How can a small helical protein cover a surface where leucines and aromatic rings lie among charged side chains? It has to shield the greasy parts from water without stranding a charge. That is the problem posed by this site on an HTH araC/xylS-type domain-containing protein from Eisenbergiella tayi.

The target sequence is: MYIRFTHLTQIFVNPTPGASFLLKGLLLQILSALSDKNLYDNIPINIGTENEARLFDKISELIVAENGRITRSELSARLQYDGSYLNHIVKKYSGLNLFGYSSVICMKEAKRLLRETELSIAEVAEKLNFTNRTHFYKLFEKHCSMTPKQYRRSLGKV

The starting minibinder, 64 residues long, is: DFKELLMNAIIDVAEIVGKEGSKRDRKNLVRLARFLMRPKLPGNREELEKFLERVEKRIEEAAQ

Structure prediction before any mutation:
């Protein structure tokens, strides 16, 4: 089952013309495995418990409320859970470690600010609590495959 | 966009499950959809629940 989840990740990174058919096929294979009690017991698939899902929701809400600008130590302190456990929960539900997941949320908010406001690139970085503007530029380029200036230009703000 | 691609694939599979699936298959699809979509809709429980309602409705419509 973990091989099928790896294929889902690869589709995300390298979308192809057949990605829609591949996704449907993988979903059907997973459903078939979940229906077979003997196969299900022998495949390391873990959809998580309701308590784990609730914890992930709390983690996600805090990260969103802080625009992805919250540390593992801050999350640990607020939720009163071990930081390694919180990272494990985030990896289970998102496929990303805590830093990676927080960065995705931060860059989502960065894109929104670039799209919906007239803030300068520097002002966007400042609003998102980046003390090092170079770090913001590099993180944005890593996640979006372009600079913040290029992204704003691509929106057609003419 | 992988989120939209995944959502559309889940809806298409919901139609198959409605036509050919057992009650267990229906429950498993909703559980799987929740698991896969929860991290793609961060901090937006309302949007997630609306999507899962779409999945359930498509299953029911296809079962007729």
């Amino acid at each position: 089952m973990y091989i099928r989840f790896t294929h889902l990740t690869q589709i995300f990174v390298n979308p192809t013309p057949g990605a829609s058919f591949l996704l449907k096929g993988l979903l059907l294979q997973i459903l078939s495995a979940l229906s077979d009690k003997n196969l299900y017991d022998n495949i390391p698939i873990n959809i998580g418990t309701e308590n784990e899902a609730r914890l992930f929701d709390k983690i996600s809400e805090l990260i969103v409320a802080e625009n992805g600008r919250i540390t593992r130590s801050e999350l640990s302190a607020r939720l009163q859970y071990d930081g390694s456990y919180l990272n494990h929960i985030v990896k289970k539900y998102s496929g990303l470690n805590l830093f990676g997941y927080s960065s995705v949320i931060c860059m989502k908010e960065a894109k929104r600010l670039l799209r919906e406001t007239e803030l300068s690139i520097a002002e966007v970085a400042e609003k998102l609590n980046f003390t090092n503007r170079t770090h913001f530029y590099k993180l944005f380029e890593k996640h979006c495959s372009m600079t913040p200036k290029q992204y704003r230009r691509s929106l057609g703000k003419v | 966009d992988f989120k939209e691609l995944l959502m559309n694939a889940i809806i298409d599979v919901a139609e198959i499950v409605g036509k050919e699936g057992s009650k267990r298959d229906r429950k498993n699809l909703v559980r799987l959809a929740r698991f896969l979509m929860r991290p793609k809709l961060p901090g937006n429980r309302e949007e997630l629940e609306k999507f899962l309602e779409r999945v359930e409705k498509r299953i029911e419509e296809a079962a007729q």

All structures and outcomes here are computed predictions, untested by experiment. Each variant makes replacements in the template, the best binder so far.

Q: Is N28->A + P39->F a neutral change as far as binding goes?

A: No, it is predicted to be detrimental, and the starting design stays the template. In the binder's second helix, N28 rests against target L34, and P39 against target F56, Y93 and S94. The variant cannot be placed reliably on the target. Phenylalanine may be too bulky for the proline's site, but its effect cannot be separated from that of the alanine.

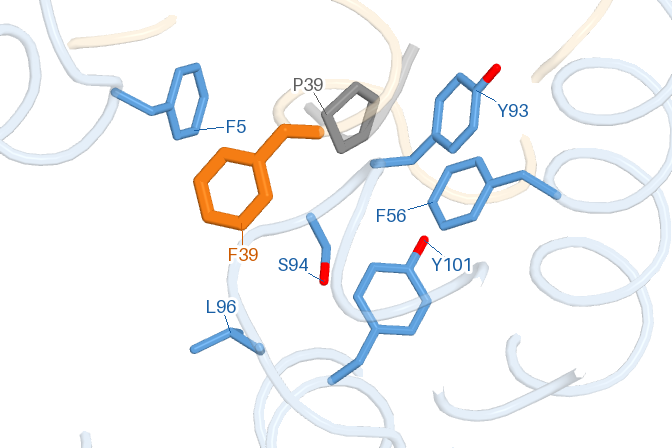
P39->F is shown near target F56, Y93, S94 and Y101, with the old side chain gray, the new one orange and target residues blue. Here and below, any dashes link polar atoms that lie close in one sampled model; the description keeps to bonds found in a majority of the models.

Q: Is L6->W tolerated without loss of affinity?

A: Yes, and predicted affinity even improves greatly, so this becomes the template. In the binder's first helix, L6 touches target L23, while tryptophan reaches target L8 as well. The broad indole ring plausibly covers more of this hydrophobic patch. Nearby, binder F2 trades target I11 for V13.

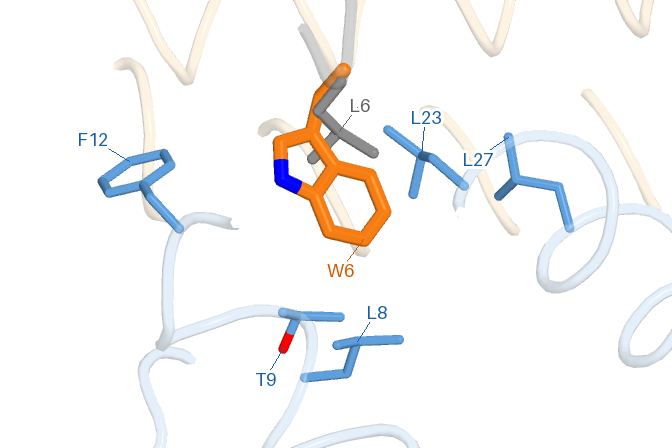
L6->W is shown with target L8, F12, L23 and L27.

Q: Consider P42->F. Does it raise, lower, or preserve binding to the target?

A: It roughly preserves predicted binding, and the template stays. Binder P42, in a loop, lies against target V64 and I105. Phenylalanine meets target Y101, V104, I105 and K108, but binder D25 loses its hydrogen bond to target S35, and binder L32 shifts from target L31 to L27. Gains and losses may cancel.

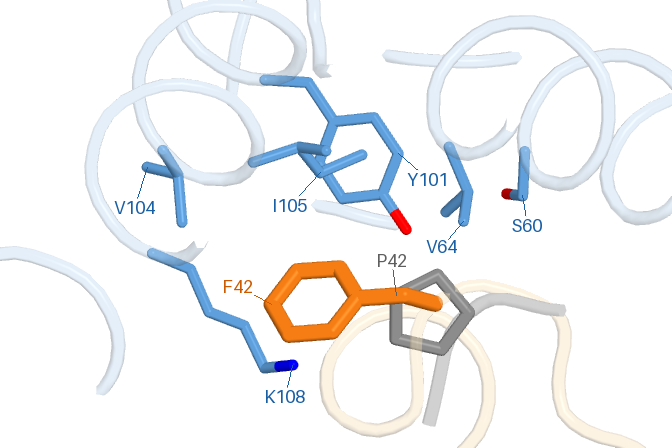
P42->F is shown with target V64, Y101, V104, I105 and K108.

Q: Could K40->M give the binder a tighter hold on the target?

A: No, the modelled hold stays similar, and methionine is not kept. Binder K40, in the second helix, has no steady partner here. M40 makes a backbone hydrogen bond to target K108, while binder F2 loses touch with target V13, an exchange with no evident net benefit.

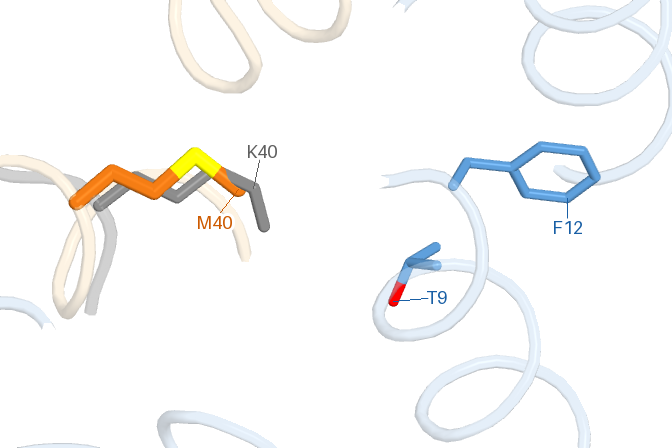
K40->M is shown beside target T9 and F12.

Q: Does R38->Y + P42->D bring about stronger binding than that of the template?

A: No, predicted binding weakens sharply. Binder R38, in the second helix, lies along target A53, F56 and Y93 and forms a salt bridge with target D57. Tyrosine instead meets target E50 and R54. Binder D42 leaves the proline's nonpolar contacts and sits near target D57, while binder R45 approaches target R54. Losing a salt bridge and bringing like charges together probably both hurt, and neither replacement is kept.

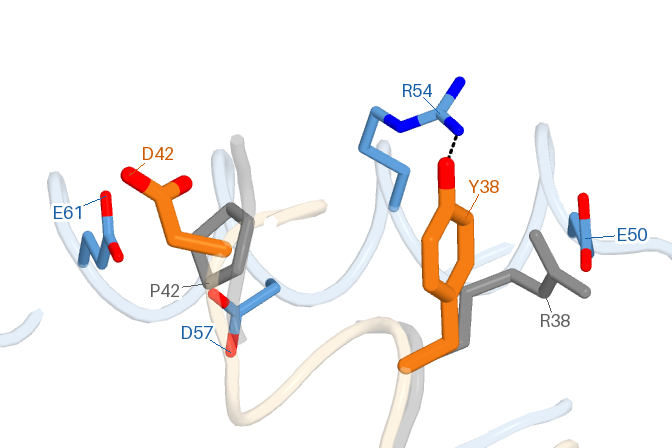
R38->Y + P42->D is shown with target E50, R54, D57 and E61, with the old binder laid onto the new pose.

Q: Is F2->Y + K3->E neutral for binding?

A: No, it is predicted to be beneficial, and both replacements join W6 in the template. At the start of the binder's first helix, F2 touches target F12, V13 and P15, whereas tyrosine touches target F12 and V104. Binder K3 has no steady partner, but glutamate forms a salt bridge with target K108. Binder W6 also gains target I11. The charge pairing is an appealing explanation, though this variant does not isolate it.

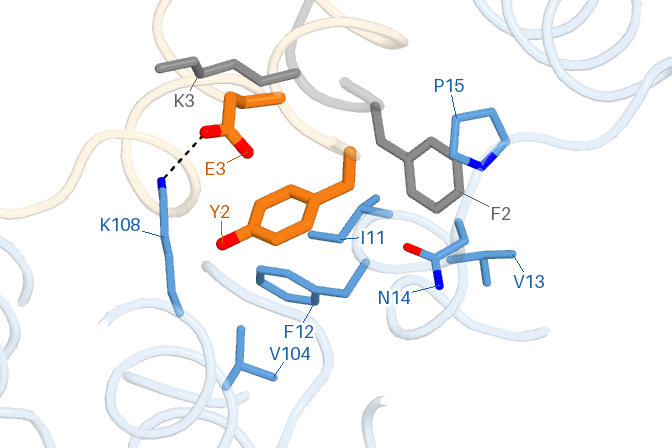
F2->Y + K3->E is shown with target F12, V13, P15, V104 and K108.

Q: Is I10->R tolerated without loss of affinity?

A: No, much of the predicted affinity is lost, so isoleucine stays. Binder I10, in the first helix, only grazes target L27, yet with arginine no dependable bound arrangement emerges. A long, charged side chain probably fits poorly beside the target's leucines, so even a lightly engaged position can be restrictive.

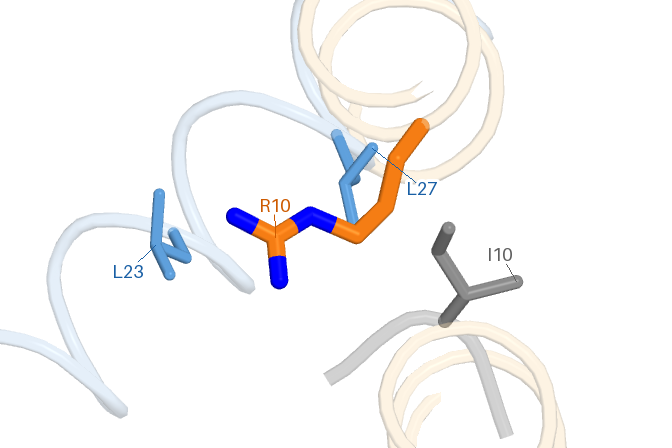
I10->R is shown near target L23 and L27, with the variant laid onto the template's pose.

Q: Consider W6->L. Does it raise, lower, or preserve binding?

A: It lowers computed binding, and the template keeps W6. Tryptophan lies against target I11 and L23, whereas leucine only brushes target L23. Binder Y2 also loses target V104. The smaller side chain seems to leave this patch less well covered.

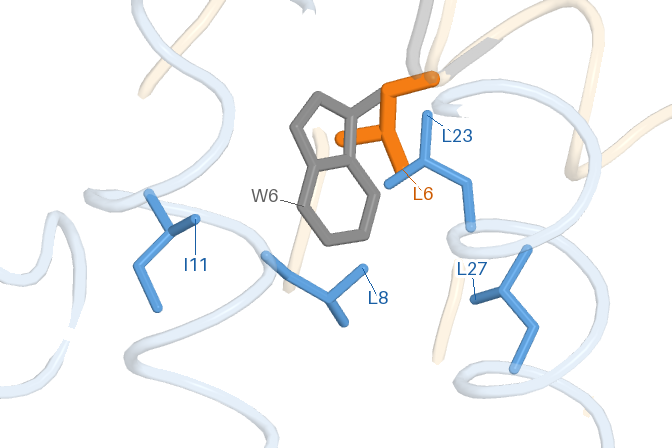
W6->L is shown with target L8, I11, L23 and L27.

Q: Could V13->L + L32->H tighten the binder's hold?

A: No, a far looser hold is predicted, and the pair is dropped. Binder V13, in the first helix, nestles among target K24, L27 and L28, and binder L32, in the second, meets target I30. The variant's position on the target is too uncertain to assign contacts. Leucine may crowd the valine's site, histidine may be too polar for its surroundings, or both.

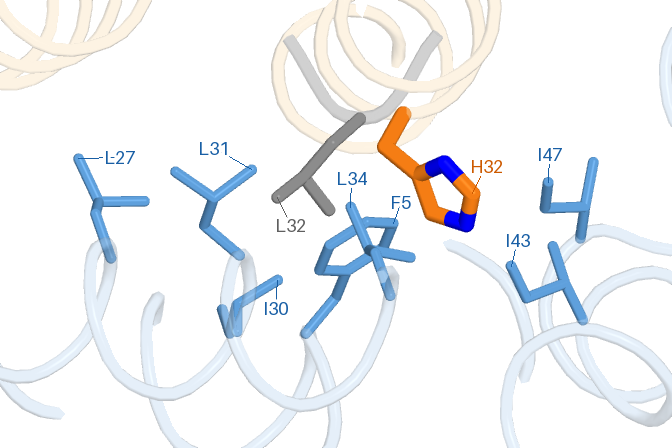
L32->H is shown with target F5, L27, I30 and L31.

Q: Does E3->Q + V13->T bind more strongly than the template?

A: No, modelled binding weakens, and the template stands. Glutamine turns the salt bridge with target K108 into a hydrogen bond. Threonine keeps the valine's contacts with target L27 and L28 but loses target K24, and it brings a hydroxyl into a greasy spot. Either change could account for the loss.

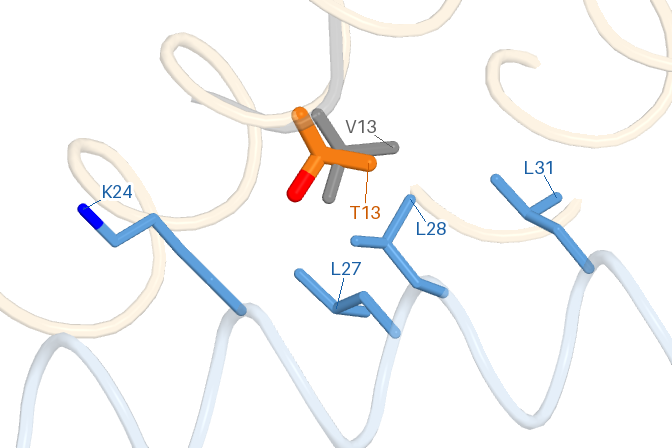
V13->T is shown with target K24, L27, L28 and L31.

Q: Is K50->R a neutral change as far as binding goes?

A: Yes, it is predicted to be about neutral, and lysine stays. Neither side chain has a lasting target contact from this position in the binder's third helix, and the charge is conserved.

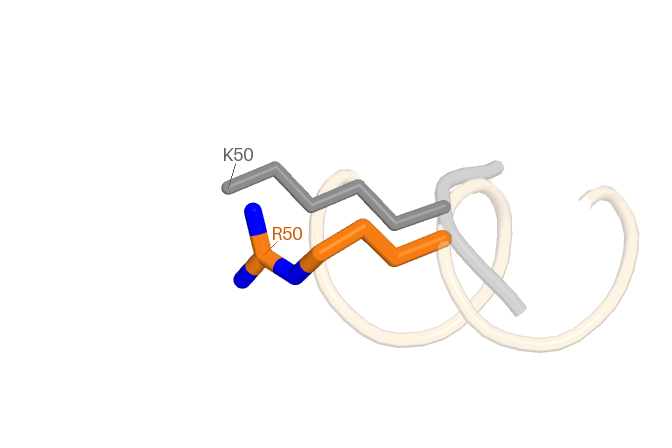
K50->R is shown with no target residue close enough to draw.

Q: Is R38->K tolerated without loss of affinity?

A: No, predicted affinity falls steeply, so arginine is retained. Lysine still pairs with target D57 but gives up the contacts with target F56 and Y93. Binder Y2, W6 and P39 also lose some packing. Charge alone is apparently insufficient here: arginine's flat guanidinium group can lie against aromatic rings in a way that lysine's amine cannot.

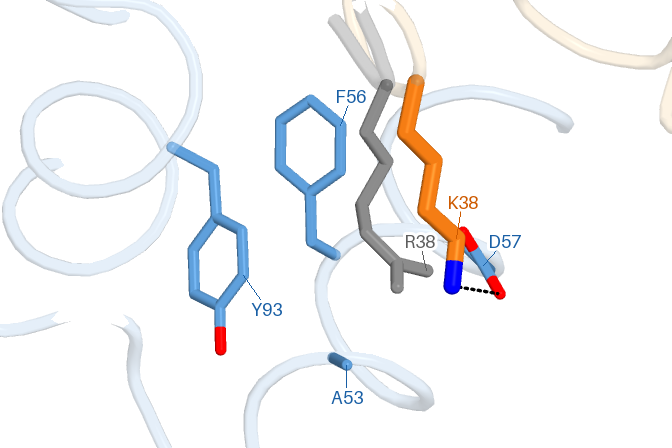
R38->K is shown with target A53, F56, D57 and Y93.

Q: Consider L5->I + P39->Y. Does it raise, lower, or preserve binding?

A: It greatly lowers predicted binding and is discarded. At binder position 5, in the first helix, both side chains touch target S20. Binder P39 fits against target F56, Y93, S94 and Y101, with a backbone hydrogen bond to the last. Tyrosine keeps only target F56 and Y93, and binder R38 loses both of those rings. This suggests that tyrosine disturbs its neighbour, although a cost from isoleucine cannot be excluded.

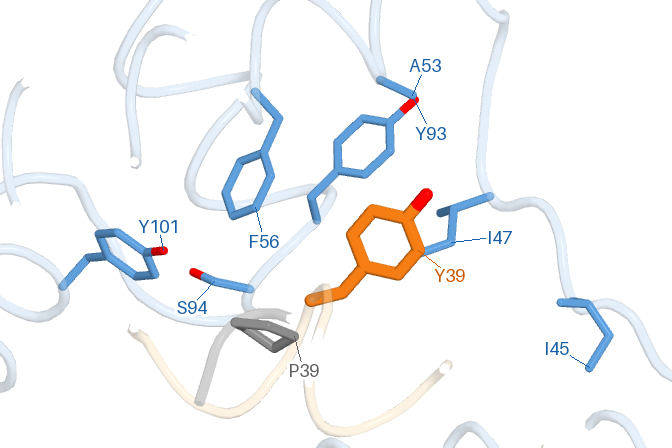
P39->Y is shown with target F56, Y93, S94 and Y101.

Q: Could I10->A + R38->I give the binder a tighter hold?

A: No, the expected hold is much looser, and the template is unchanged. No trustworthy complex is found. Alanine shortens a side chain that skims target L27, and isoleucine cannot reproduce the arginine's salt bridge with target D57. The lysine variant makes binder position 38 the likelier cause, without proving it.

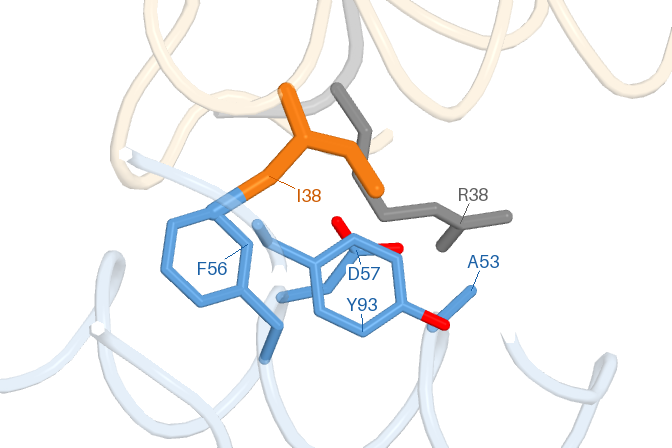
R38->I is shown with target A53, F56, D57 and Y93.

Q: Does W6->L + K40->V bring about stronger binding than that of the template?

A: Yes, stronger binding is predicted, and this becomes the template. Leucine again gives up target I11 and only brushes target L23. Valine touches target F12, as binder K40 does in the outgoing template. Elsewhere, binder Y2 moves from target V104 to I11, binder A9 gains target K24, and binder L32 gains target F5, while binder L5 and L29 lose packing.

Because W6->L alone does harm on the same template, the benefit points to valine, at least alongside L6. A compact nonpolar side chain may let the helices settle differently, which the longer methionine perhaps does not, but the local contacts do not explain the gain.

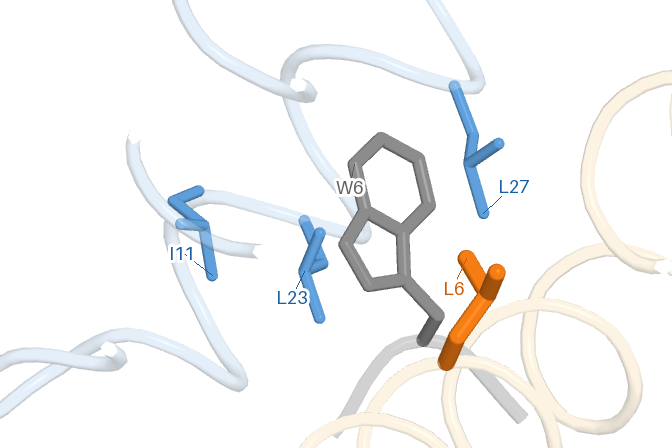
W6->L is shown with target I11, L23 and L27.

Q: Is L5->V + L6->D neutral for binding?

A: No, it is predicted to be highly detrimental, and both leucines stay. They make only glancing contacts, around target L23. In the variant, valine meets target F12 and aspartate hydrogen-bonds to target S20, while binder Y2 loses target I11 and F12, and binder V13 loses target L28. The first helix appears to shift, perhaps to keep the new charge off a hydrophobic surface.

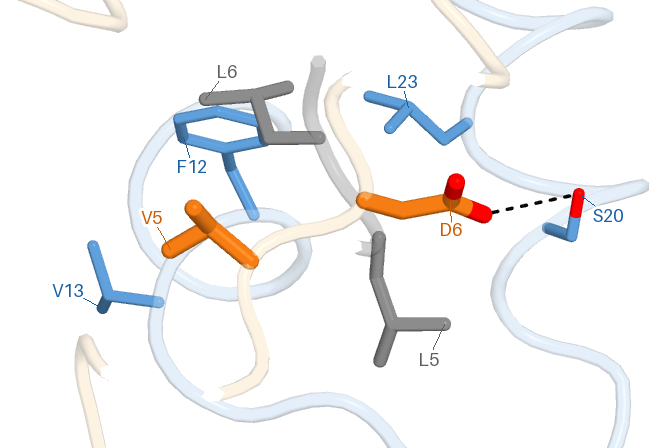
L5->V + L6->D is shown with target F12, V13, S20 and L23, with the old binder laid onto the new pose.

Q: Is P39->L + G43->Y tolerated without loss of affinity?

A: No, the computed loss is large, and neither is kept. Leucine retains target Y93 and S94 but loses target F56 and Y101, including the backbone hydrogen bond. Binder G43, in the loop, skims target S60 and E61, whereas tyrosine finds no stable partner. Proline and glycine both have unusual backbone preferences, so either replacement may also distort the turn out of the second helix.

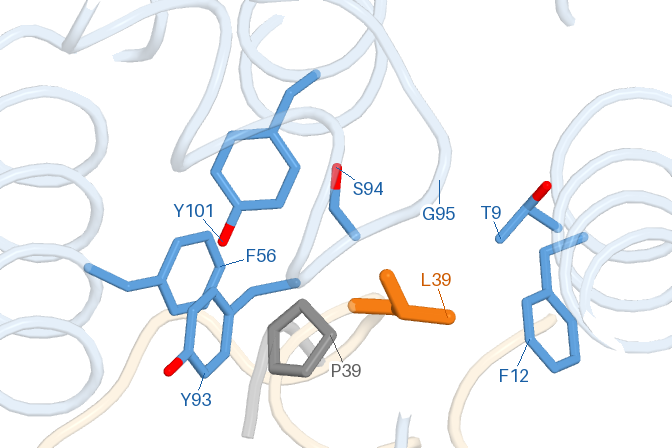
P39->L is shown with target F56, Y93, S94 and Y101.

Q: Consider E3->Q by itself. Does it raise, lower, or preserve binding?

A: It lowers predicted binding, so glutamate stays. The salt bridge with target K108 again becomes a hydrogen bond, and binder A9 loses target K24. Since glutamine is nearly the same shape as glutamate, the negative charge itself seems to matter.

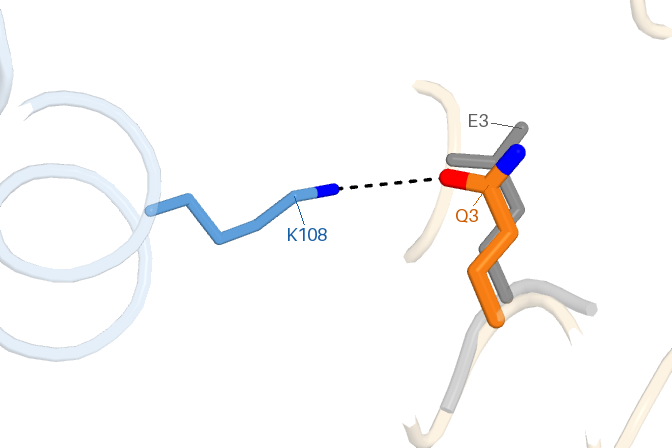
E3->Q is shown beside target K108.

Q: Could F35->D give the binder a tighter hold on the target?

A: No, the modelled hold is far looser, and phenylalanine remains. From the binder's second helix, F35 presses against target F5, P44 and I45. Aspartate instead touches target I47 and hydrogen-bonds to its backbone, while binder D25 loses its bond to target S35. The new polar contact probably cannot repay the lost ring packing and the cost of stripping water from a carboxylate.

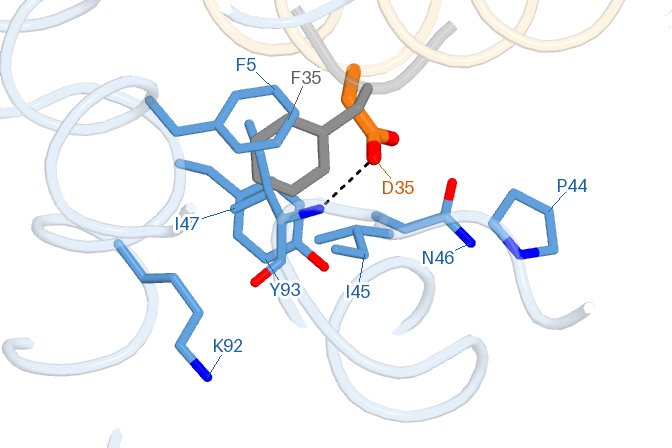
F35->D is shown with target F5, P44, I45 and I47.

The best design overall carries F2->Y + K3->E + K40->V, with position 6 back at its original leucine. It is predicted to bind far better than the start, and its interface is modelled with confidence.

Its sequence is: DYEELLMNAIIDVAEIVGKEGSKRDRKNLVRLARFLMRPVLPGNREELEKFLERVEKRIEEAAQ

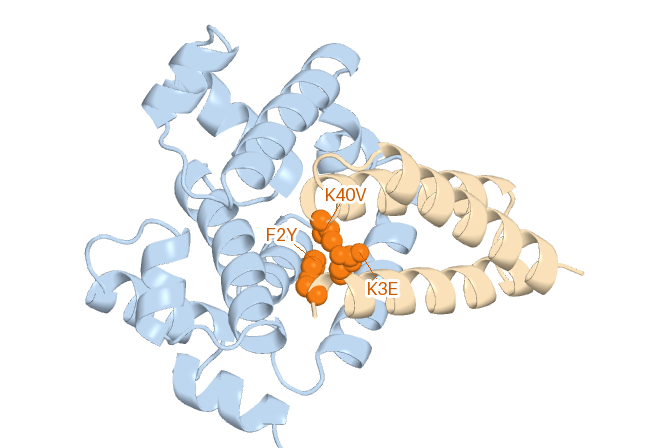
The final complex is shown with the target pale blue, the binder pale orange and the side chains that differ from the start as orange spheres.

The predictions favor a binder that covers the target's hydrophobic surface and pairs with the charges around it. On the binder's second helix, that means the F35 ring against target F5, R38 serving both target D57 and the neighbouring aromatic rings, compact P39 among those rings, and V40 beside target F12. The case for proline is less direct, since it is only ever replaced together with another residue.

On the first helix, they favor an aromatic residue at position 2 against target F12 and a negative charge at position 3 facing target K108. Position 6 suits a hydrophobic side chain: tryptophan beats leucine when position 40 is lysine, but leucine serves alongside V40. Binder I10, V13 and L32 appear best left nonpolar. The predictions argue against charges at binder positions 6, 10 and 35, bulky residues at 39, like charges facing each other, and any replacement that keeps the charge of binder R38 while giving up its packing.